# A minibinder against an Rsd/AlgQ family anti-sigma factor

The target, from a Gammaproteobacteria bacterium: MSESQIHTIKEIAKRISSEDDRRNKLAHTIDELLGERQEVLVAYVELAALESGNAPLDEVLTKLKRFNQRLVDYAALGHFEIYQRIMDGKERRESIKAIASEIYPVISRTTDYFVEFNDKYEGADGRDSITPLSEDLSLIGESMASRIEKEDKLLREMSDQVLLHKGN

The starting binder, 69 residues long: MTEEQKKKKLRLFLISLELYLVSFKFGKPNMDPIIRAYRQFRIDFPDDPDDPGVQEAERLFDELMELRQ

Here is the predicted structure of the unmutated complex.
Amino acid sequence: MSESQIHTIKEIAKRISSEDDRRNKLAHTIDELLGERQEVLVAYVELAALESGNAPLDEVLTKLKRFNQRLVDYAALGHFEIYQRIMDGKERRESIKAIASEIYPVISRTTDYFVEFNDKYEGADGRDSITPLSEDLSLIGESMASRIEKEDKLLREMSDQVLLHKGN
Amino acid sequence: MTEEQKKKKLRLFLISLELYLVSFKFGKPNMDPIIRAYRQFRIDFPDDPDDPGVQEAERLFDELMELRQ
């Protein structure tokens, strides 16, 4: 461990109560979620653009594999590292819990749909295996938009509270 | 390209634009993929000003470019 890393760890230990540690951890996970969101967005657009063209099958399958991986990573990070933690009582702020409870059915349902899409296309290896892809991309894209809108309600509330935090 | 294929292409591009627009709230995404998709859209739908879906795609792309600035 470098001298710089040791100094950073010591500063964190001196400043952080266990409640501050939980908030910092959640904030880092939110940053990771937003990063994964950007990656799945890029993968979706690149795959959708190829789907309707004359692109070689190998290129379509490569983009589909990338999209599947990004989709699962995005869903899992949000579901297990943010929403389930809030629902398990790791979050004490009532406004955050209320919003999380409100949106959680959509988060859970869209997670199921993302997993179903991944299961359907995980083994795709030929033109026949991607015949329904155009319609499935339309449906998954609409599901992603709905999920993003619900997630942003939570993220906005969490961001506002960080700016207004008084030490509670 | 068949009319069914054209409808599918347009629908996917519209969804791609909407995804970019909803994602802009928390940061500027990498614009290269959506700009490349727009160029392909212009190739696939040359000058069909009466198609409501084509008109909507142009409107959404303009909105997205305004947000980039």
């Amino acid at each position: 461990m470098s001298e710089s890393q040791i100094h950073t760890i010591k500063e964190i230990a001196k400043r952080i109560s266990s409640e501050d540690d939980r908030r910092n951890k959640l904030a880092h996970t939110i940053d990771e979620l937003l990063g994964e969101r950007q990656e799945v967005l890029v993968a979706y657009v690149e795959l959708a653009a190829l789907e309707s063209g004359n692109a070689p099958l190998d290129e379509v399958l490569t983009k589909l594999k990338r999209f599947n991986q990004r989709l699962v990573d995005y869903a899992a990070l949000g579901h297990f590292e943010i929403y389930q933690r809030i629902m398990d009582g790791k979050e004490r702020r009532e406004s955050i819990k209320a919003i999380a409870s409100e949106i959680y059915p959509v988060i859970s349902r869209t997670t199921d749909y993302f997993v179903e899409f991944n299961d359907k296309y995980e083994g795709a290896d030929g033109r026949d295996s991607i015949t329904p892809l155009s319609e499935d991309l339309s449906l998954i894209g609409e599901s992603m938009a709905s999920r993003i809108e619900k997630e942003d309600k939570l993220l906005r509330e969490m961001s506002d509270q960080v700016l207004l935090h008084k030490g509670n | 390209m068949t009319e069914e294929q054209k409808k599918k292409k347009l629908r996917l591009f519209l969804i791609s634009l909407e995804l970019y627009l909803v994602s802009f709230k928390f940061g500027k995404p990498n614009m290269d993929p959506i700009i490349r998709a727009y160029r392909q859209f212009r190739i696939d739908f040359p000058d069909d000003p009466d198609d409501p879906g084509v008109q909507e795609a142009e409107r959404l792309f303009d909105e997205l470019m305004e947000l980039r600035q």

The site was a largely helical surface of the target, where Leu41, Tyr44, Val45, Ala48, Met144, Ala145 and Ile148 lay among charged residues such as Glu46, Glu142, Asp152 and Arg156. The binder laid its first helix along this surface, with further contacts from a loop and its second helix.

Nothing was measured in the laboratory: every structure and outcome here is a computational prediction. Each variant was made from, and compared with, the reference, meaning the best design up to that point.

## Leu12Gln

Glutamine in place of the binder's Leu12 sharply decreased predicted affinity. In the first helix, leucine had rested against target Ala48, Glu51, Leu137 and Ser138. Glutamine instead formed hydrogen bonds to target Tyr44, Ser138 and the Ser134 backbone, while binder Lys25 lost contact with target Asp152. The new bonds apparently could not repay the loss of nonpolar packing.

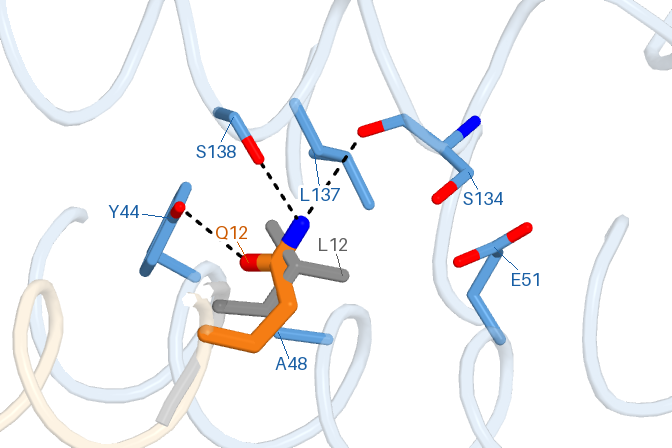
Leu12Gln near target Tyr44, Ala48, Leu137 and Ser138, with the old side chain gray, the new one orange and target residues blue. Throughout, dashed lines are the polar contacts of just the one model drawn; a bond that most other predictions lack is treated as absent in the text.

## Val22Trp

With tryptophan in place of the binder's Val22, the modelled interface deteriorated severely. Valine, further along the first helix, had touched target Ile148. The variant could not be placed reliably, perhaps because the indole ring was too large for the space.

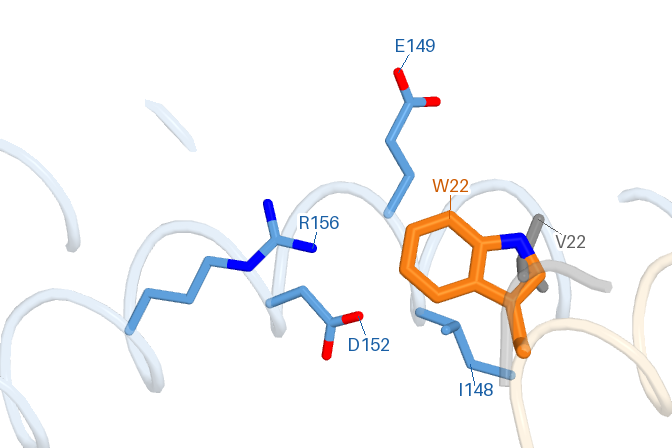
Val22Trp beside target Ile148, Glu149, Asp152 and Arg156.

## Leu19Asn

Asparagine in place of the binder's Leu19 was predicted to diminish binding greatly. Leucine had sat mid-helix among target Leu41, Tyr44, Met144 and Ala145, and no dependable binding mode remained without it. A short polar amide is probably a poor fit for such hydrophobic surroundings.

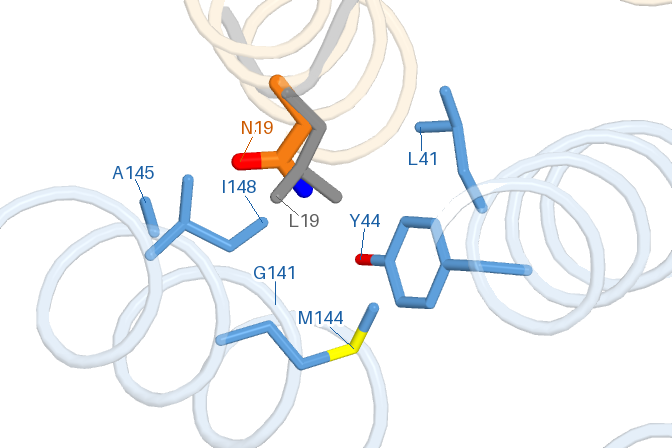
Leu19Asn, laid onto the earlier pose, among target Leu41, Tyr44, Met144 and Ala145.

## Lys9Ala, Phe26Met, Pro29Leu and Ile43Glu

Alanine in place of the binder's Lys9, methionine of Phe26, leucine of Pro29 and glutamate of Ile43 were together expected to hurt badly. Lys9 had hydrogen-bonded to the target's Ser52 backbone. Phe26 had met target Leu34, Asp152, Leu155 and Arg156, and Pro29, in the loop, had met target Leu41. Ile43 had no lasting partner. The variant's position was uncertain, and no single mutation could be blamed.

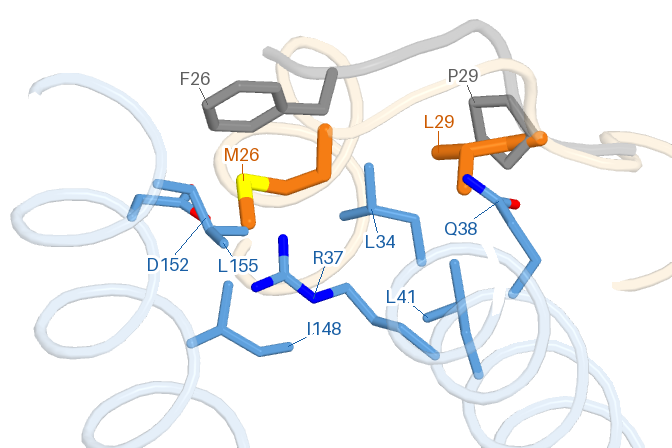
Phe26Met and Pro29Leu, laid onto the earlier pose, near target Leu34, Leu41 and Leu155.

## Leu12Glu

Predicted affinity fell steeply with glutamate in place of the binder's Leu12, and no convincing complex emerged. Like glutamine, glutamate brought a polar group to the patch around target Ala48 and Leu137. Its charge may also have been repelled by target Glu51.

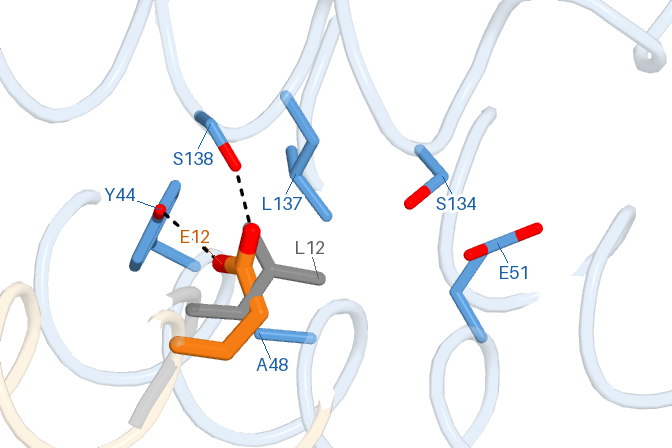
Leu12Glu near target Ala48, Glu51 and Leu137.

## Val22Leu

Leucine in place of the binder's Val22 strongly increased predicted affinity. Whereas valine had touched target Ile148, leucine lay against target Ala145 and Glu149. Its extra carbon probably provided reach without the bulk of tryptophan. This variant became the reference.

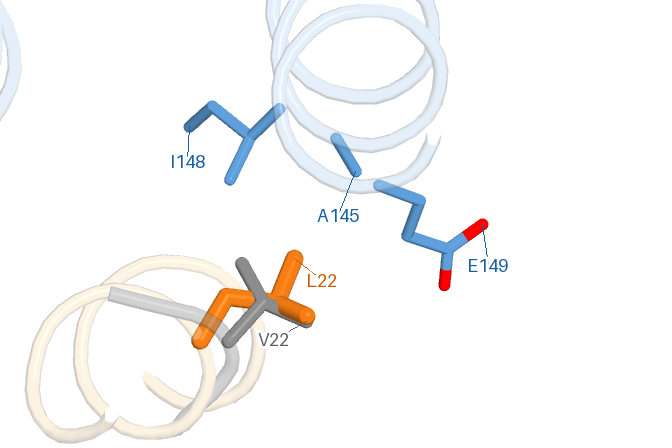
Val22Leu beside target Ala145, Ile148 and Glu149.

## Leu22Ile

Isoleucine in place of the binder's new Leu22 made the modelled interface deteriorate markedly. It kept the contacts with target Ala145 and Glu149 and added Ile148, so lost partners were not the explanation. Isoleucine, like valine, branches next to the backbone, which may suit this helical position less well than leucine's more distant fork.

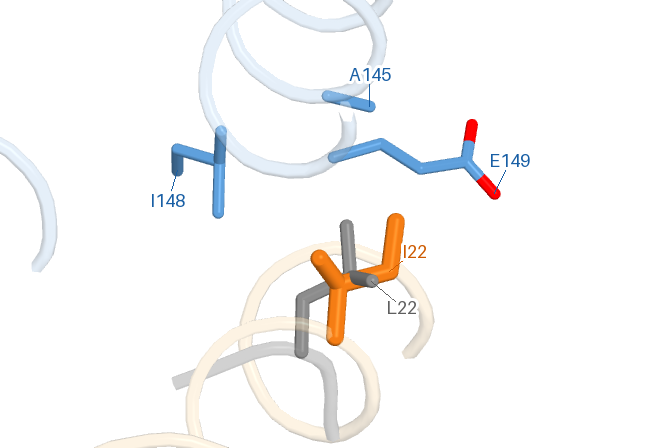
Leu22Ile beside target Ala145, Ile148 and Glu149.

## Lys8Arg, Tyr20Phe, Phe26Arg and Pro33Asn

Arginine in place of both Lys8 and Phe26 of the binder, with phenylalanine in place of Tyr20 and asparagine of Pro33, was predicted to diminish binding greatly. The binder adopted a different pose. Arg26 met target Gln69 instead of the Leu34 and Leu155 patch, and Asn33 met target Phe80 instead of Val42, Val45 and Glu46. Position 20 lost target Val45, and Arg8 only brushed target Met87. The move could not be traced to one mutation.

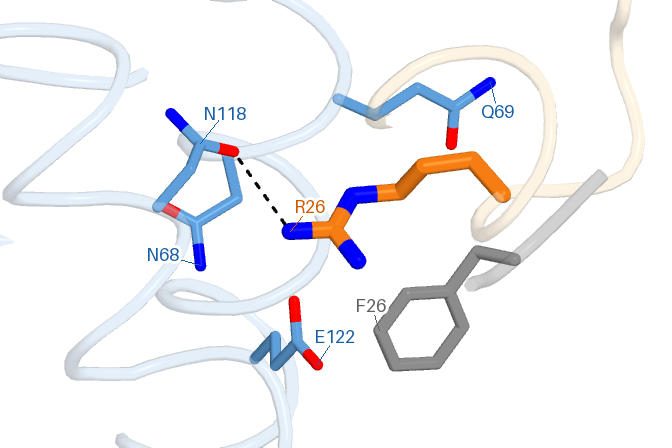
Phe26Arg, with the old binder laid onto the new pose, near target Asn68, Gln69, Asn118 and Glu122.

## Lys9Gly, Ile15Phe, Leu19Ile and Arg36Pro

Glycine in place of the binder's Lys9, phenylalanine of Ile15, isoleucine of Leu19 and proline of Arg36 caused a large drop in predicted affinity. No trustworthy pose remained. Ile15 had fitted against target Tyr44, Ser138 and Gly141, next to Leu19's hydrophobic seat, and Arg36 had formed a salt bridge with target Glu46. Reshaping that packing could have contributed, as could putting glycine and proline into helices.

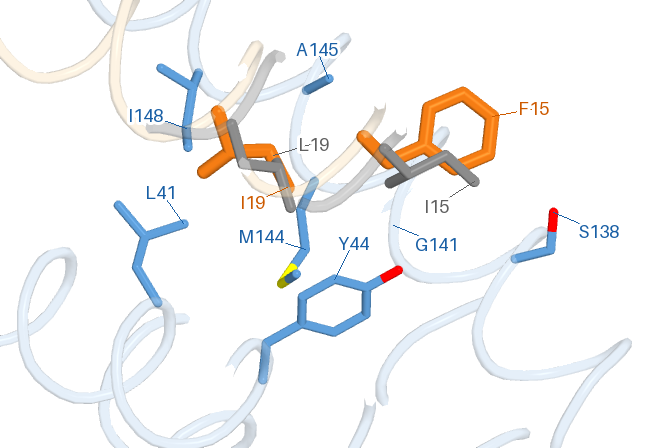
Leu19Ile and Ile15Phe near target Leu41, Tyr44, Gly141 and Met144.

## Lys8Arg

Arginine in place of the binder's Lys8, this time alone, was expected to hurt considerably. Both side chains were positive and only grazed target Ser134 from the first helix, so the contacts did not explain the result.

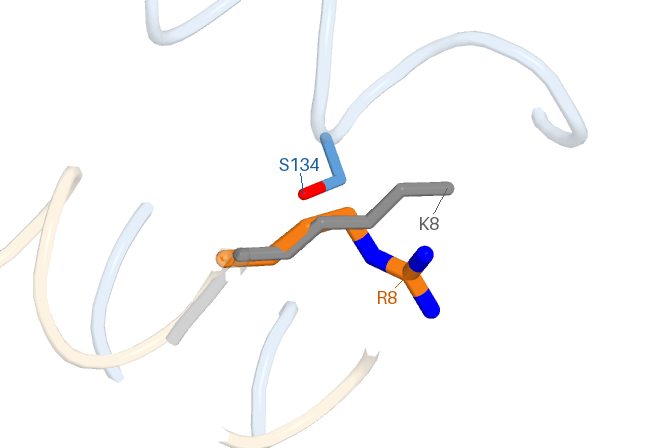
Lys8Arg beside target Ser134.

## Lys8Tyr, Leu12Glu, Pro29Ser and Asp44His

The modelled interface deteriorated severely with tyrosine in place of the binder's Lys8, glutamate of Leu12, serine of Pro29 and histidine of Asp44. The variant found no well-defined position. Of the replaced residues, only Leu12 had made substantial contact. Glutamate there had already been damaging alone and may have sufficed.

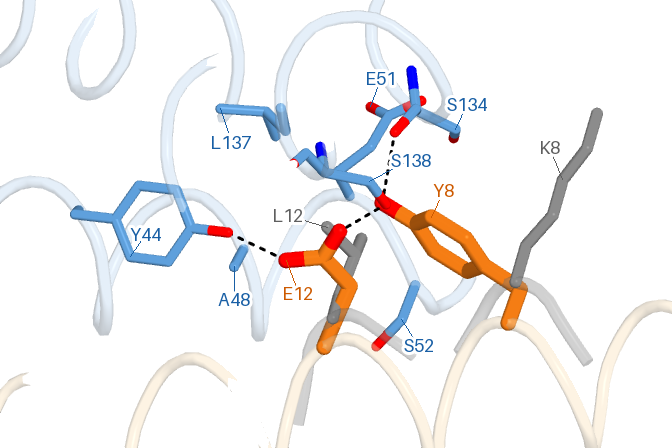
Leu12Glu and Lys8Tyr near target Ala48, Glu51, Ser134 and Leu137.

## Ser16Ile

Isoleucine in place of the binder's Ser16 sharply decreased predicted affinity. Serine, in the first helix, had lain against target Val45, whereas isoleucine met target Ala48 and Ala49, and the binder shifted. Binder Leu22, Pro33 and Arg36 lost their respective contacts with target Glu149, Val42 and Glu46. The larger side chain seemed to act as a wedge.

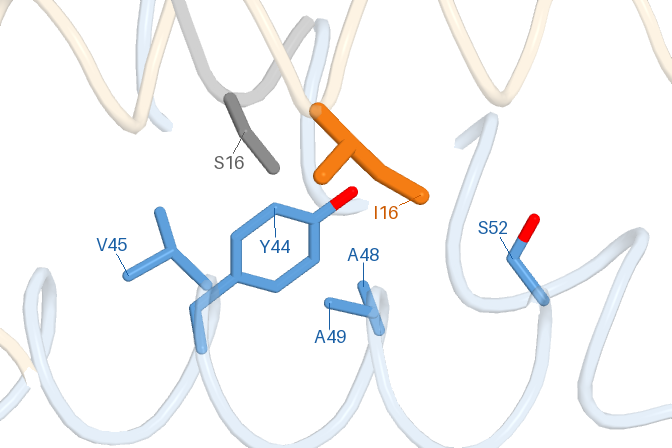
Ser16Ile near target Val45, Ala48 and Ala49.

## Phe26Asn

Asparagine in place of the binder's Phe26 was predicted to weaken binding greatly. From the end of the first helix, the ring had covered target Leu34, Asp152, Leu155 and Arg156. Asparagine kept Leu34 and hydrogen-bonded to Asp152 but lost the other two. A polar bond again appeared a poor exchange for broad packing.

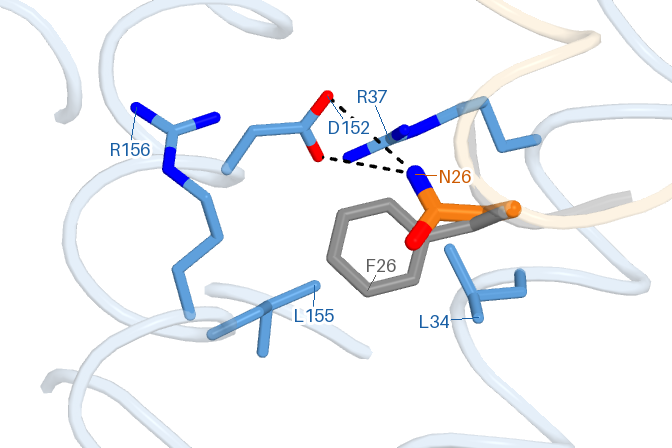
Phe26Asn near target Leu34, Asp152, Leu155 and Arg156.

## Pro29Leu, Ile35Glu, Arg36Ala and Asp44Asn

With leucine in place of the binder's Pro29, glutamate of Ile35, alanine of Arg36 and asparagine of Asp44, the modelled interface improved. Leu29 settled against target Gln38, which proline had only skimmed. In the second helix, Asn44 gained a hydrogen bond to the target's Ser52 backbone, and the unchanged Gln40 reached target Ser52 and Gly53. Position 35 still had no stable contact, and Ala36 gave up the salt bridge to target Glu46. The new contacts may have outweighed that loss, though no mutation could be credited individually. All four were carried into the new reference.

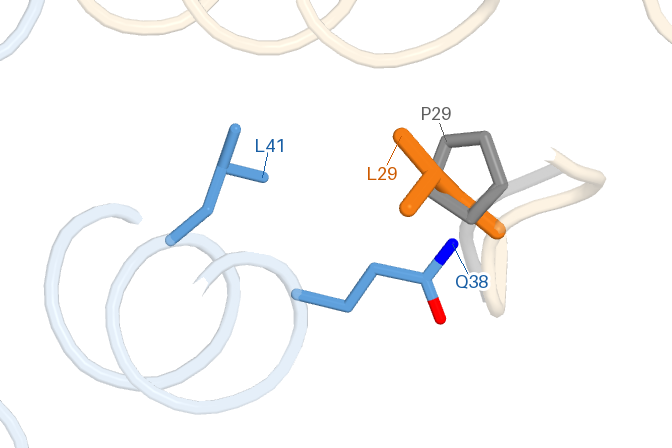
Pro29Leu near target Gln38 and Leu41.

## Lys8Thr, Lys9Ala, Phe24Arg and Gln40Asn

Threonine in place of the binder's Lys8, alanine of Lys9, arginine of Phe24 and asparagine of Gln40 were expected to hurt badly. The complex could no longer be modelled with confidence. Lys8 and Phe24 had made little or no contact, but Lys9 and Gln40 had both engaged target Ser52. Shortening them together may have loosened that end of the interface.

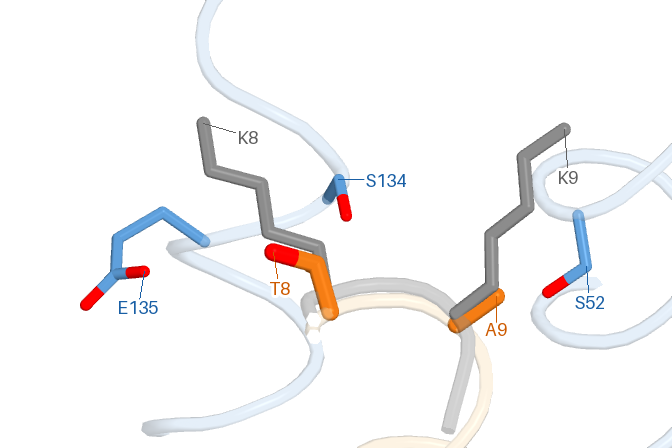
Lys8Thr and Lys9Ala, laid onto the earlier pose, near target Ser52, Ser134 and Glu135.

## Leu19Ile, Lys28Met, Leu29Arg and Ala37Gly

Predicted affinity decreased steeply with isoleucine in place of the binder's Leu19, methionine of Lys28, arginine of Leu29 and glycine of Ala37. Ile19 kept target Leu41 and Tyr44 but exchanged Met144 and Ala145 for Gly141. In the loop, Met28 gained packing against target Gln38, Leu41 and Val42, while Arg29 lost Gln38. Gly37 only brushed target Ala49. Poorer filling at position 19 was one plausible cause among several.

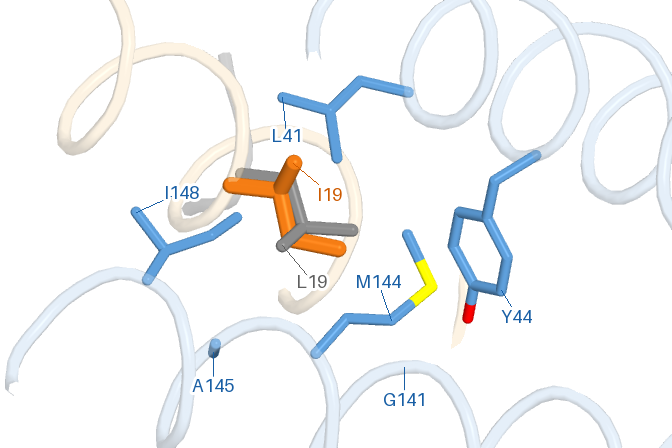
Leu19Ile among target Leu41, Tyr44, Gly141, Met144 and Ala145.

## Lys9Ser, Ser16Trp, Lys25Trp and Phe26Met

Serine in place of the binder's Lys9, tryptophan of both Ser16 and Lys25, and methionine of Phe26 were predicted to diminish binding severely. No reliable arrangement emerged. The replaced residues had contacted the target from Ser52 at one end to Ile6 and Leu34 at the other. Tryptophan may have crowded position 16, as isoleucine seemed to, but its effect was not isolated.

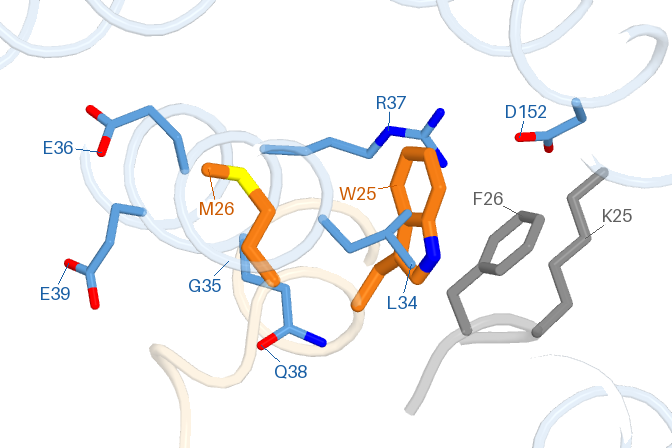
Phe26Met and Lys25Trp, laid onto the earlier pose, near target Leu34, Arg37, Gln38 and Asp152.

## Gly27Ser

Serine in place of the binder's Gly27 made the modelled interface deteriorate sharply, leaving the pose uncertain. This loop glycine had hardly touched target Gln38, so contacts offered little explanation. The turn may need backbone angles that glycine adopts most easily.

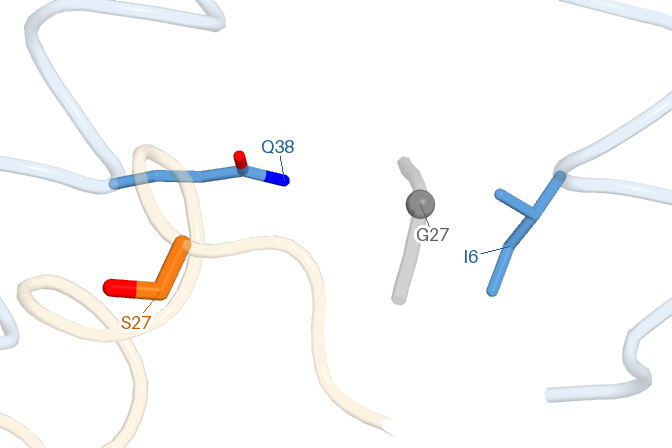
Gly27Ser, laid onto the earlier pose, near target Ile6 and Gln38.

## Phe26Met

Methionine in place of the binder's Phe26, now alone, greatly decreased predicted affinity. In this reference, the ring had contacted target Ile9, Leu34, Asp152 and Leu155, of which methionine retained only Leu34. Taken with the asparagine variant, this suggested that the patch needs a broad ring as well as nonpolar character.

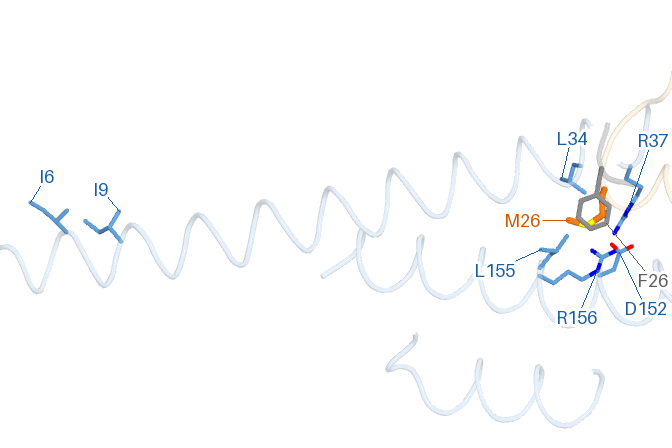
Phe26Met near target Ile9, Leu34, Asp152 and Leu155.

## The best design

The best design had leucine in place of both Val22 and Pro29, glutamate of Ile35, alanine of Arg36 and asparagine of Asp44. Its interface was modelled with confidence, and its predicted binding was far better than that of the start.

Its sequence: MTEEQKKKKLRLFLISLELYLLSFKFGKLNMDPIEAAYRQFRINFPDDPDDPGVQEAERLFDELMELRQ

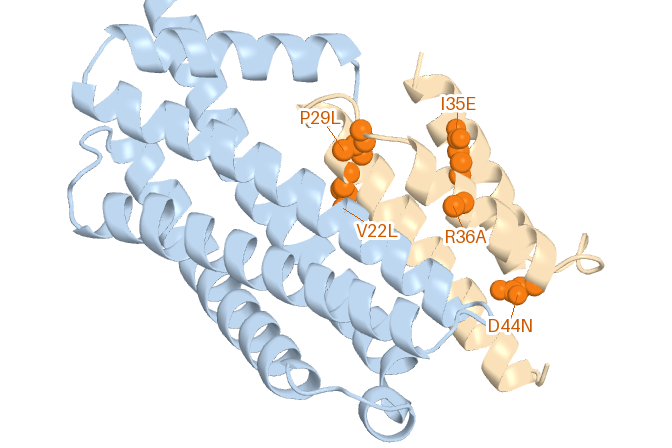
The final complex, with the target pale blue, the binder pale orange and side chains that differ from the start as orange spheres.

## What this target wants from a binder

The predictions favor a helix bearing well-fitted hydrophobic side chains: Leu12 against target Ala48 and Leu137, Leu19 among target Leu41, Tyr44, Met144 and Ala145, Leu22 against target Ala145 and Glu149, and Phe26 across target Leu34 and Leu155. Binder Ile15 belongs to the same face, although it was never varied alone. They also favor a small residue at binder position 16, glycine at 27 and, for reasons unclear, lysine over arginine at 8.

At the edges, the best model had binder Lys9, Gln40 and Asn44 around target Ser52, binder Arg11 paired with target Glu142, and binder Leu29 on target Gln38. Their individual worth remained untested.

The predictions argue against polar side chains at binder positions 12, 19 and 26, even where a hydrogen bond forms. They likewise disfavor added bulk at 16, methionine at 26, and either a large ring or branching next to the backbone at 22.